# Nanobody mutations at the RimI interface

Target, ribosomal protein S18 acetylase RimI from Paenibacillaceae (possibly a single domain): MSYSIRKAKEDDIPVLSLLMQELSGMPISHIDMMNRLELAEKSSTDTIFVYEEEGDIKATLIFRIRENFREVSRYGEICIVVVHSSAKRQGIGKRLMSFAEQRATDLGCIGTYLISGFGRKDEAHSFYLDLGYEITGYRFVKKL

Starting nanobody: EVQLVESGGGLVQAGGSLRLSCVASGIIIGNRTLAWYRQPPGNERDWVATIYFDLTSDADSVKGRFTVSRDNAKNTLYLQMNSLEPEDTATYYCWDYASKIWGQGTLVTVSS

The target site combined a hydrophobic helical patch (P14, V15, L18, L19) with an acidic region (D11, D12, D56), bordered by R6, I57, K58, H84 and S86. The starting binder placed CDR2 over the hydrophobic patch and H84, while CDR1 and CDR3 met the acidic region. Residues are numbered sequentially along each chain, not by an antibody scheme.

Every structure and effect described here was a computer prediction, not a measurement. Each variant was made from the running best, initially the starting nanobody, and all mutations were in the binder.

1. L55W/T56V enlarged a CDR2 leucine that rested on target L18 and removed the hydroxyl of a threonine that only grazed it. The result was a large predicted loss. The binder could not be placed reliably. Tryptophan may have been too bulky, though the valine could also have been responsible.

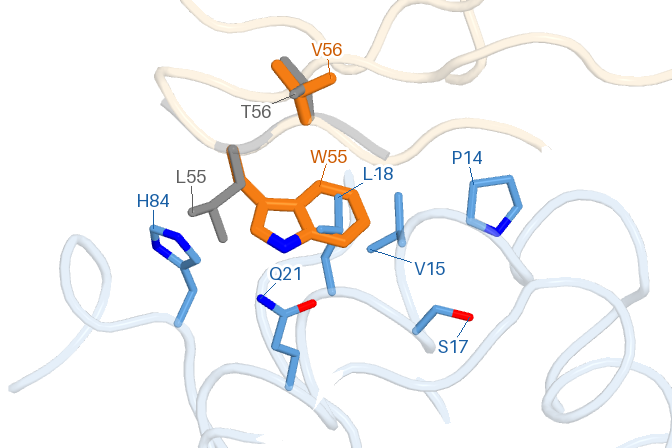
L55W/T56V overlaid on the earlier pose, with old side chains in gray, new ones in orange and target residues, including L18 and Q21, in blue. Only one of the repeated predictions is pictured each time, with dashes for its possible hydrogen bonds; a bond that most other predictions lack is treated as absent in the text.

2. Y52S/S57L changed two CDR2 residues. Y52 had lain against target V15, L18, L19 and H84 and hydrogen-bonded to the backbone of target I57, while S57 had touched target L18. Predicted binding was much weaker, with no dependable pose. Serine at 52 was probably too short to replace either the ring or its hydrogen bond.

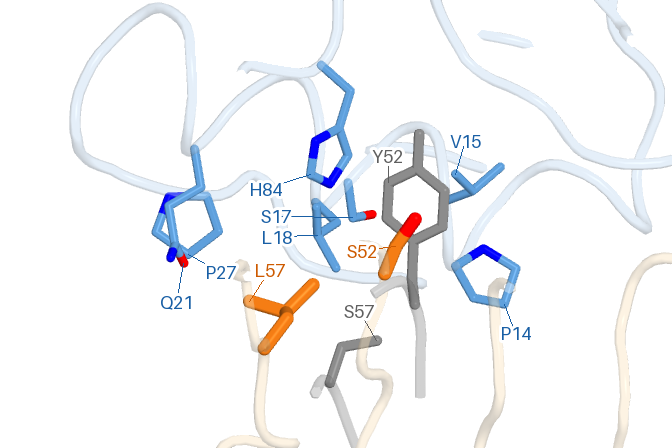
Y52S/S57L beside target P14, V15, L18 and H84.

3. L55K/A98N put a charge where leucine had met target L18, and an amide where a CDR3 alanine had met target G55. The modelled interface deteriorated sharply, leaving the new contacts unknown. Asparagine may have crowded the close approach to the target's glycine, but it was not tested alone.

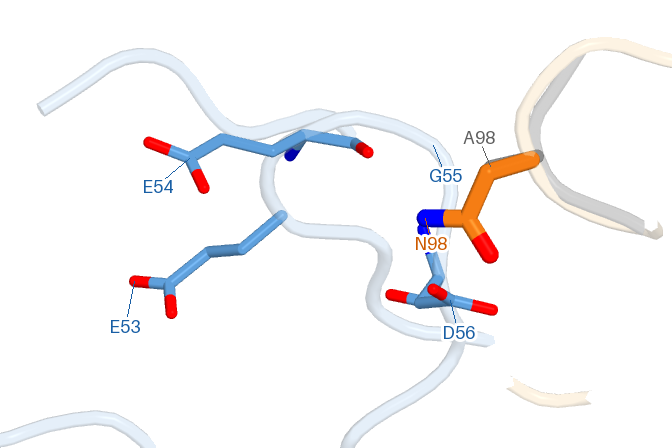
A98N overlaid on the earlier pose, near target E54, G55 and D56.

4. Y52F/F53Y removed the hydroxyl that bonded to the target I57 backbone and added one to the neighboring ring, which had contacted target K58, H84 and S86. This exchange was expected to hurt badly. No trustworthy pose emerged. Since both rings remained, the missing hydrogen bond from position 52 was a plausible cause.

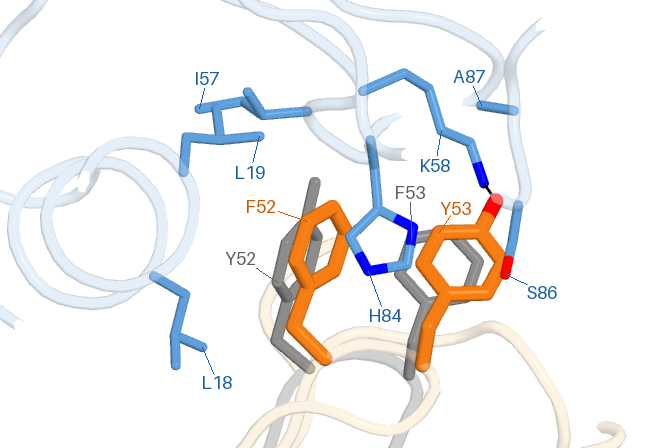
Y52F/F53Y among target L18, I57, K58, H84 and S86.

5. N31G/F53P replaced a CDR1 asparagine that had no stable target contact, along with the ring lying against target K58, H84 and S86. A large predicted loss followed, and the binder's position was uncertain. Proline removes aromatic surface and restricts the backbone, whereas glycine loosens it, so either loop may have changed shape.

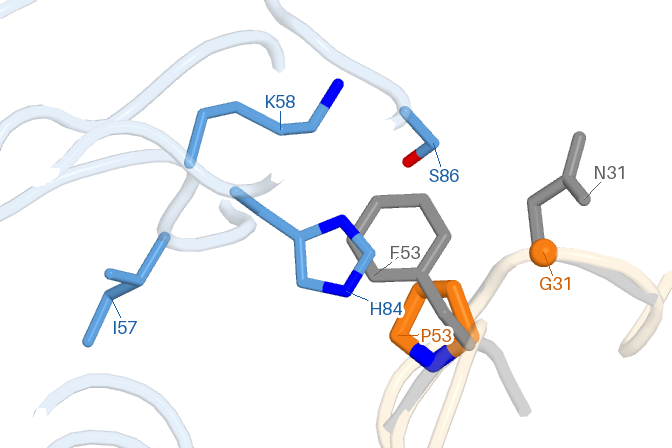
N31G/F53P overlaid on the earlier pose, with target K58, H84 and S86.

6. T33P/Y97A altered two residues facing the acidic region. T33 had hydrogen-bonded to target D56 through both backbone and side chain. Y97 had hydrogen-bonded to target R6, D12 and E52 and lain against D11, D12 and G55 to I57. The modelled interface deteriorated severely, with no clear pose. Lost polar contacts were a likely reason, as proline lacks a backbone NH and alanine has no polar side chain.

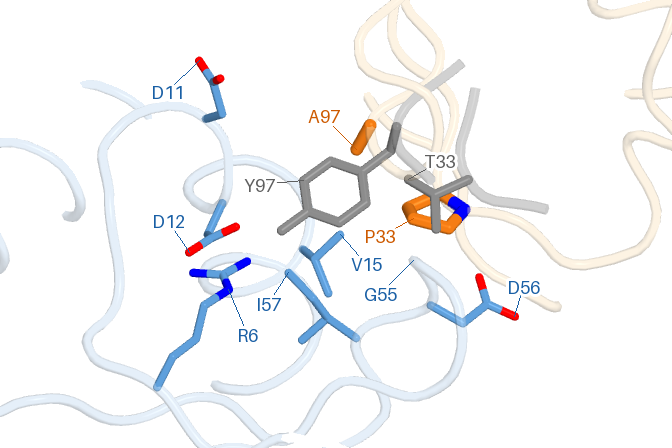
T33P/Y97A near target R6, D11, D12 and D56.

7. F53Y/Y97F added a hydroxyl to the ring beside target K58, H84 and S86, and took one from the tyrosine that bonded to target R6, D12 and E52. Predicted binding was far weaker. No contacts could be assigned with confidence, but a wholly nonpolar side chain at 97 may have suited its charged surroundings poorly.

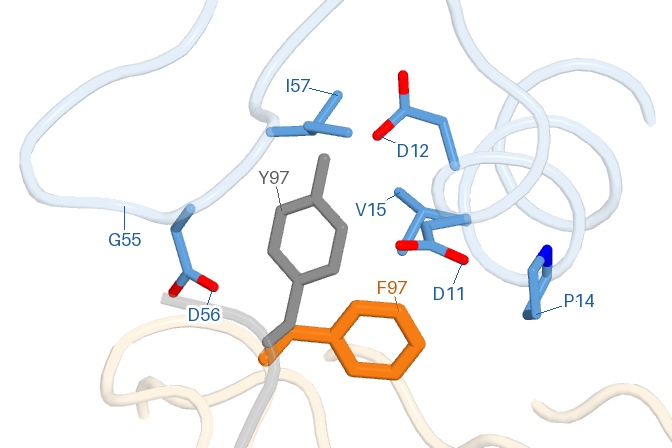
Y97F with target D11, D12, D56 and I57.

8. F53S/L55M shrank the residue touching target K58, H84 and S86 and made the one on target L18 more flexible. The pair was expected to hurt greatly and gave no settled pose. Because methionine roughly preserves leucine's size and hydrophobicity, loss of the ring at 53 seemed the likelier cause.

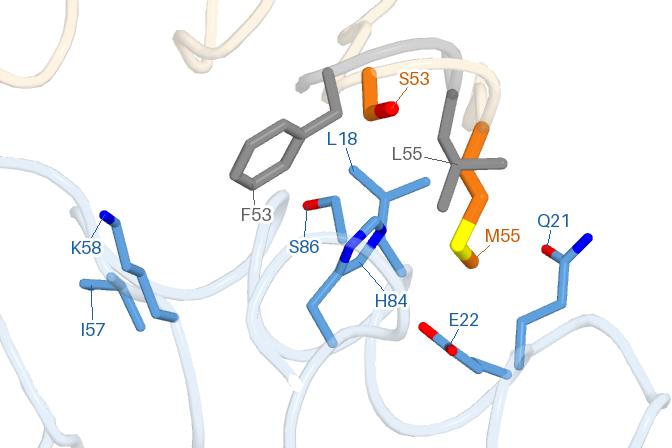
F53S/L55M beside target L18, Q21, K58 and H84.

9. L55V/S57A trimmed two side chains that both touched target L18. The predicted loss was large, and the binder had no reliable placement. Reduced coverage of L18 may have contributed, although the contacts did not explain so large an effect from such modest changes.

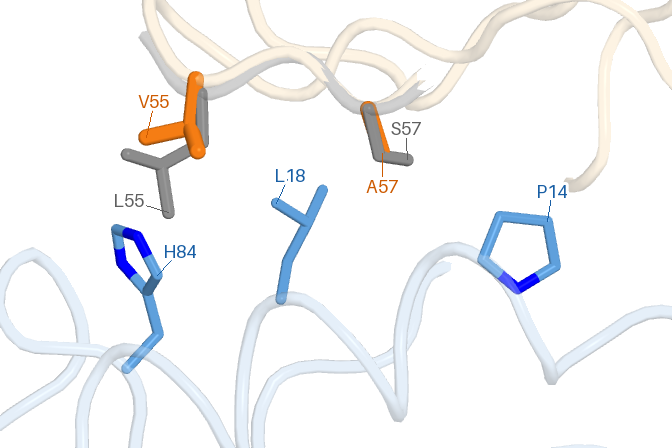
L55V/S57A overlaid on the earlier pose, with target P14, L18 and H84.

10. Y52L/L55I replaced the tyrosine spanning the target's hydrophobic patch and I57 backbone, and moved the branch point of the side chain on target L18. The modelled interface deteriorated greatly, and the pose was unresolved. Leucine at 52 kept hydrophobic character but presumably could not stand in for a flat ring with a hydrogen-bonding tip.

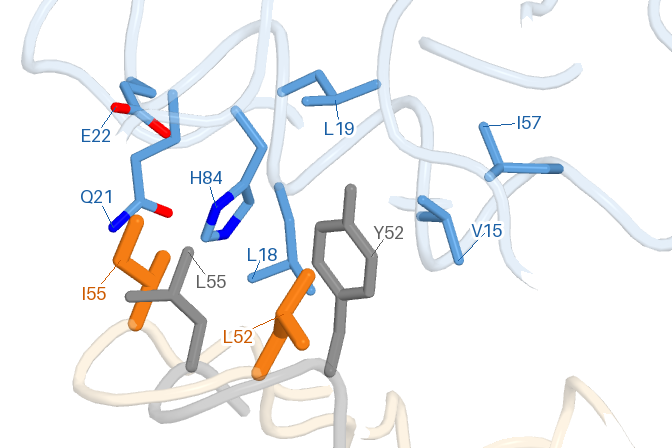
Y52L/L55I among target V15, L18, L19, I57 and H84.

11. N31Y/F53W introduced a ring at a position without a steady target partner and enlarged the one against target K58, H84 and S86. Predicted binding became much weaker. With no credible pose to inspect, crowding by tryptophan and disturbance of CDR1 both remained possible.

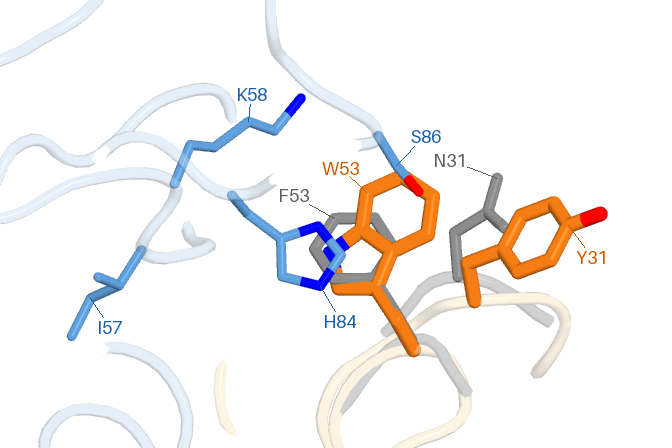
N31Y/F53W with target I57, K58, H84 and S86.

12. T50L/Y97N enlarged a CDR2 residue resting on target P14 and shortened the one that reached target R6, D12 and E52. This brought a large predicted loss and an uncertain pose. Leucine may have crowded P14, or asparagine may have fallen short of the tyrosine's polar partners. The starting nanobody remained the running best.

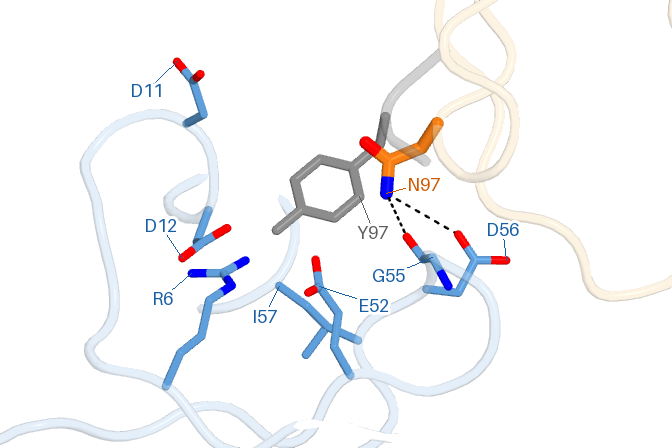
Y97N near target R6, D11, D12 and E52.

13. R32K/L55K exchanged a CDR1 arginine that only brushed target D56, and the leucine on target L18, for lysines. The modelled interface improved, and this variant became the running best. K32 formed a salt bridge with D56, while K55 still lay on L18, presumably through its hydrocarbon stem. The salt bridge was a plausible source of the gain, though neither mutation was isolated. L55K had also appeared in variant 3, so it alone did not dictate either outcome.

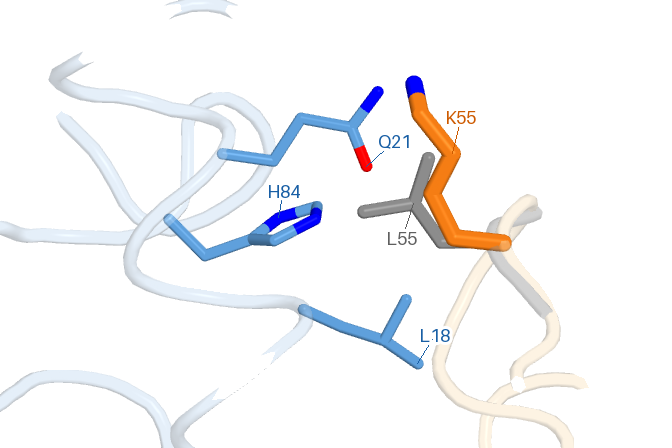
L55K beside target L18, Q21 and H84.

14. Y52L/S57D, made with K32 and K55 in place, removed the tyrosine that linked the target's hydrophobic patch to its I57 backbone and put an acid where serine had met target L18. Predicted binding was far weaker than for the running best, and both mutations were dropped. No pose was dependable. Losing the tyrosine probably mattered, as in variant 10, and burying a carboxylate against leucine could have added a cost.

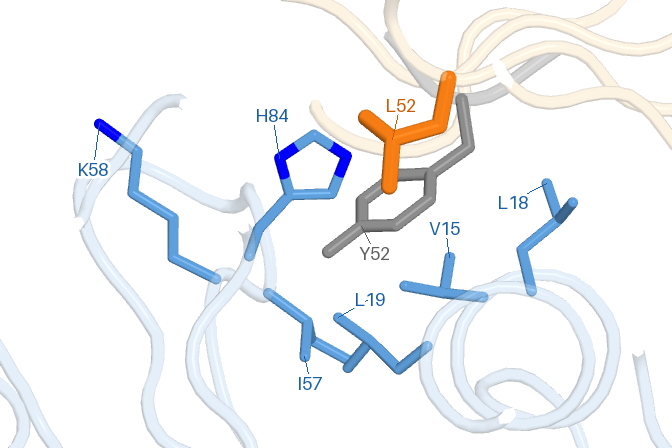
Y52L with target V15, L18, L19, I57 and H84.

15. F53Y/S57L added a hydroxyl to the ring against target K58, H84 and S86 and replaced the serine on target L18 with leucine. A predicted gain made this the running best, with K32 and K55 retained. Y53 hydrogen-bonded to K58 while staying against H84 and S86, and binder L57 reached target P14 and H30 as well as L18. Either the new bond or the wider hydrophobic coverage could have helped. Both mutations had featured in predicted losses (variants 2, 4 and 7), which suggested that their partners at 52 or 97 had been responsible, although the background also differed.

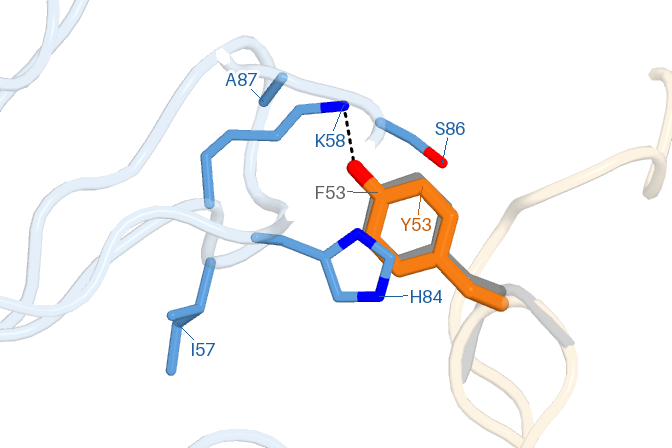
F53Y near target K58, H84, S86 and A87.

16. K55M/Y97K removed the charge from a side chain lying on target L18 and Q21 and placed one in CDR3. There, Y97 had been hydrogen-bonding to target R6 and D12 and resting against D12 and G55 to I57. Predicted binding was stronger, and both mutations joined the running best. M55 kept the same partners. K97 formed salt bridges with target D11 and D12, hydrogen-bonded to the D11 backbone and touched D12, V15 and I57. Elsewhere, binder K100 gained a salt bridge to target D11 and binder T33 met target V15, while the hydrogen bonds from T33 to target D56 and from Y53 to target K58 disappeared. The new charge pairing may have outweighed those losses and K97's proximity to the positive target R6, though methionine may also have suited L18 better.

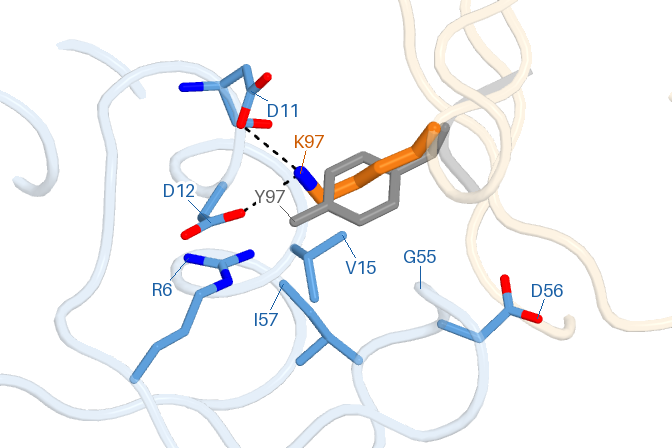
Y97K among target R6, D11, D12, V15 and I57.

Variant 16 was the best design overall. It carried R32K/F53Y/L55M/S57L/Y97K and showed a large predicted gain over the start, with a confidently modelled interface.

Final nanobody: EVQLVESGGGLVQAGGSLRLSCVASGIIIGNKTLAWYRQPPGNERDWVATIYYDMTLDADSVKGRFTVSRDNAKNTLYLQMNSLEPEDTATYYCWDKASKIWGQGTLVTVSS

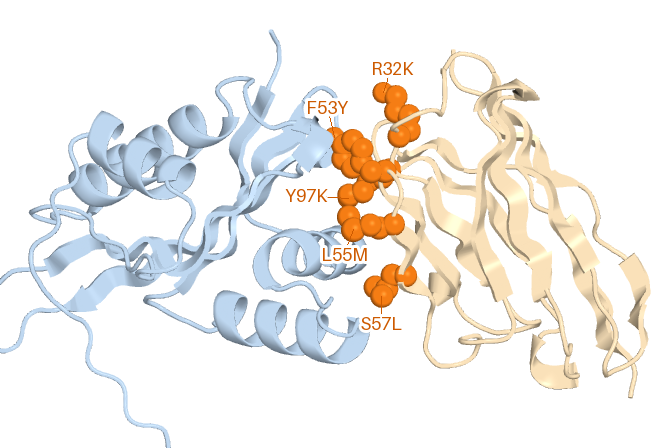
The final complex, with the target in pale blue, the binder in pale orange and side chains that differ from the start as orange spheres.

On the target's hydrophobic patch, the predictions favored keeping binder Y52, whose ring covered V15, L18, L19 and H84 while its hydroxyl reached the I57 backbone. They favored tyrosine or phenylalanine at 53 against target H84 and S86, a flexible side chain such as methionine at 55 along target L18 and Q21, and leucine at 57 over target P14 and L18. Binder W47 and T50 also covered P14.

In the acidic region, the predictions favored long, positive side chains: binder K32 for target D56, K97 for D11 and D12, and the existing K100 for D11. Binder W95 also rested on D11, and the small A98 sat against target G55.

Because mutations always came in pairs, the cautions are inferences. The predictions argued against replacing Y52, putting serine, proline or tryptophan at 53, or using a short or nonpolar residue at 97. With less evidence, they also disfavored tryptophan or beta-branched residues at 55, an acid at 57, and added bulk at 50 or 98.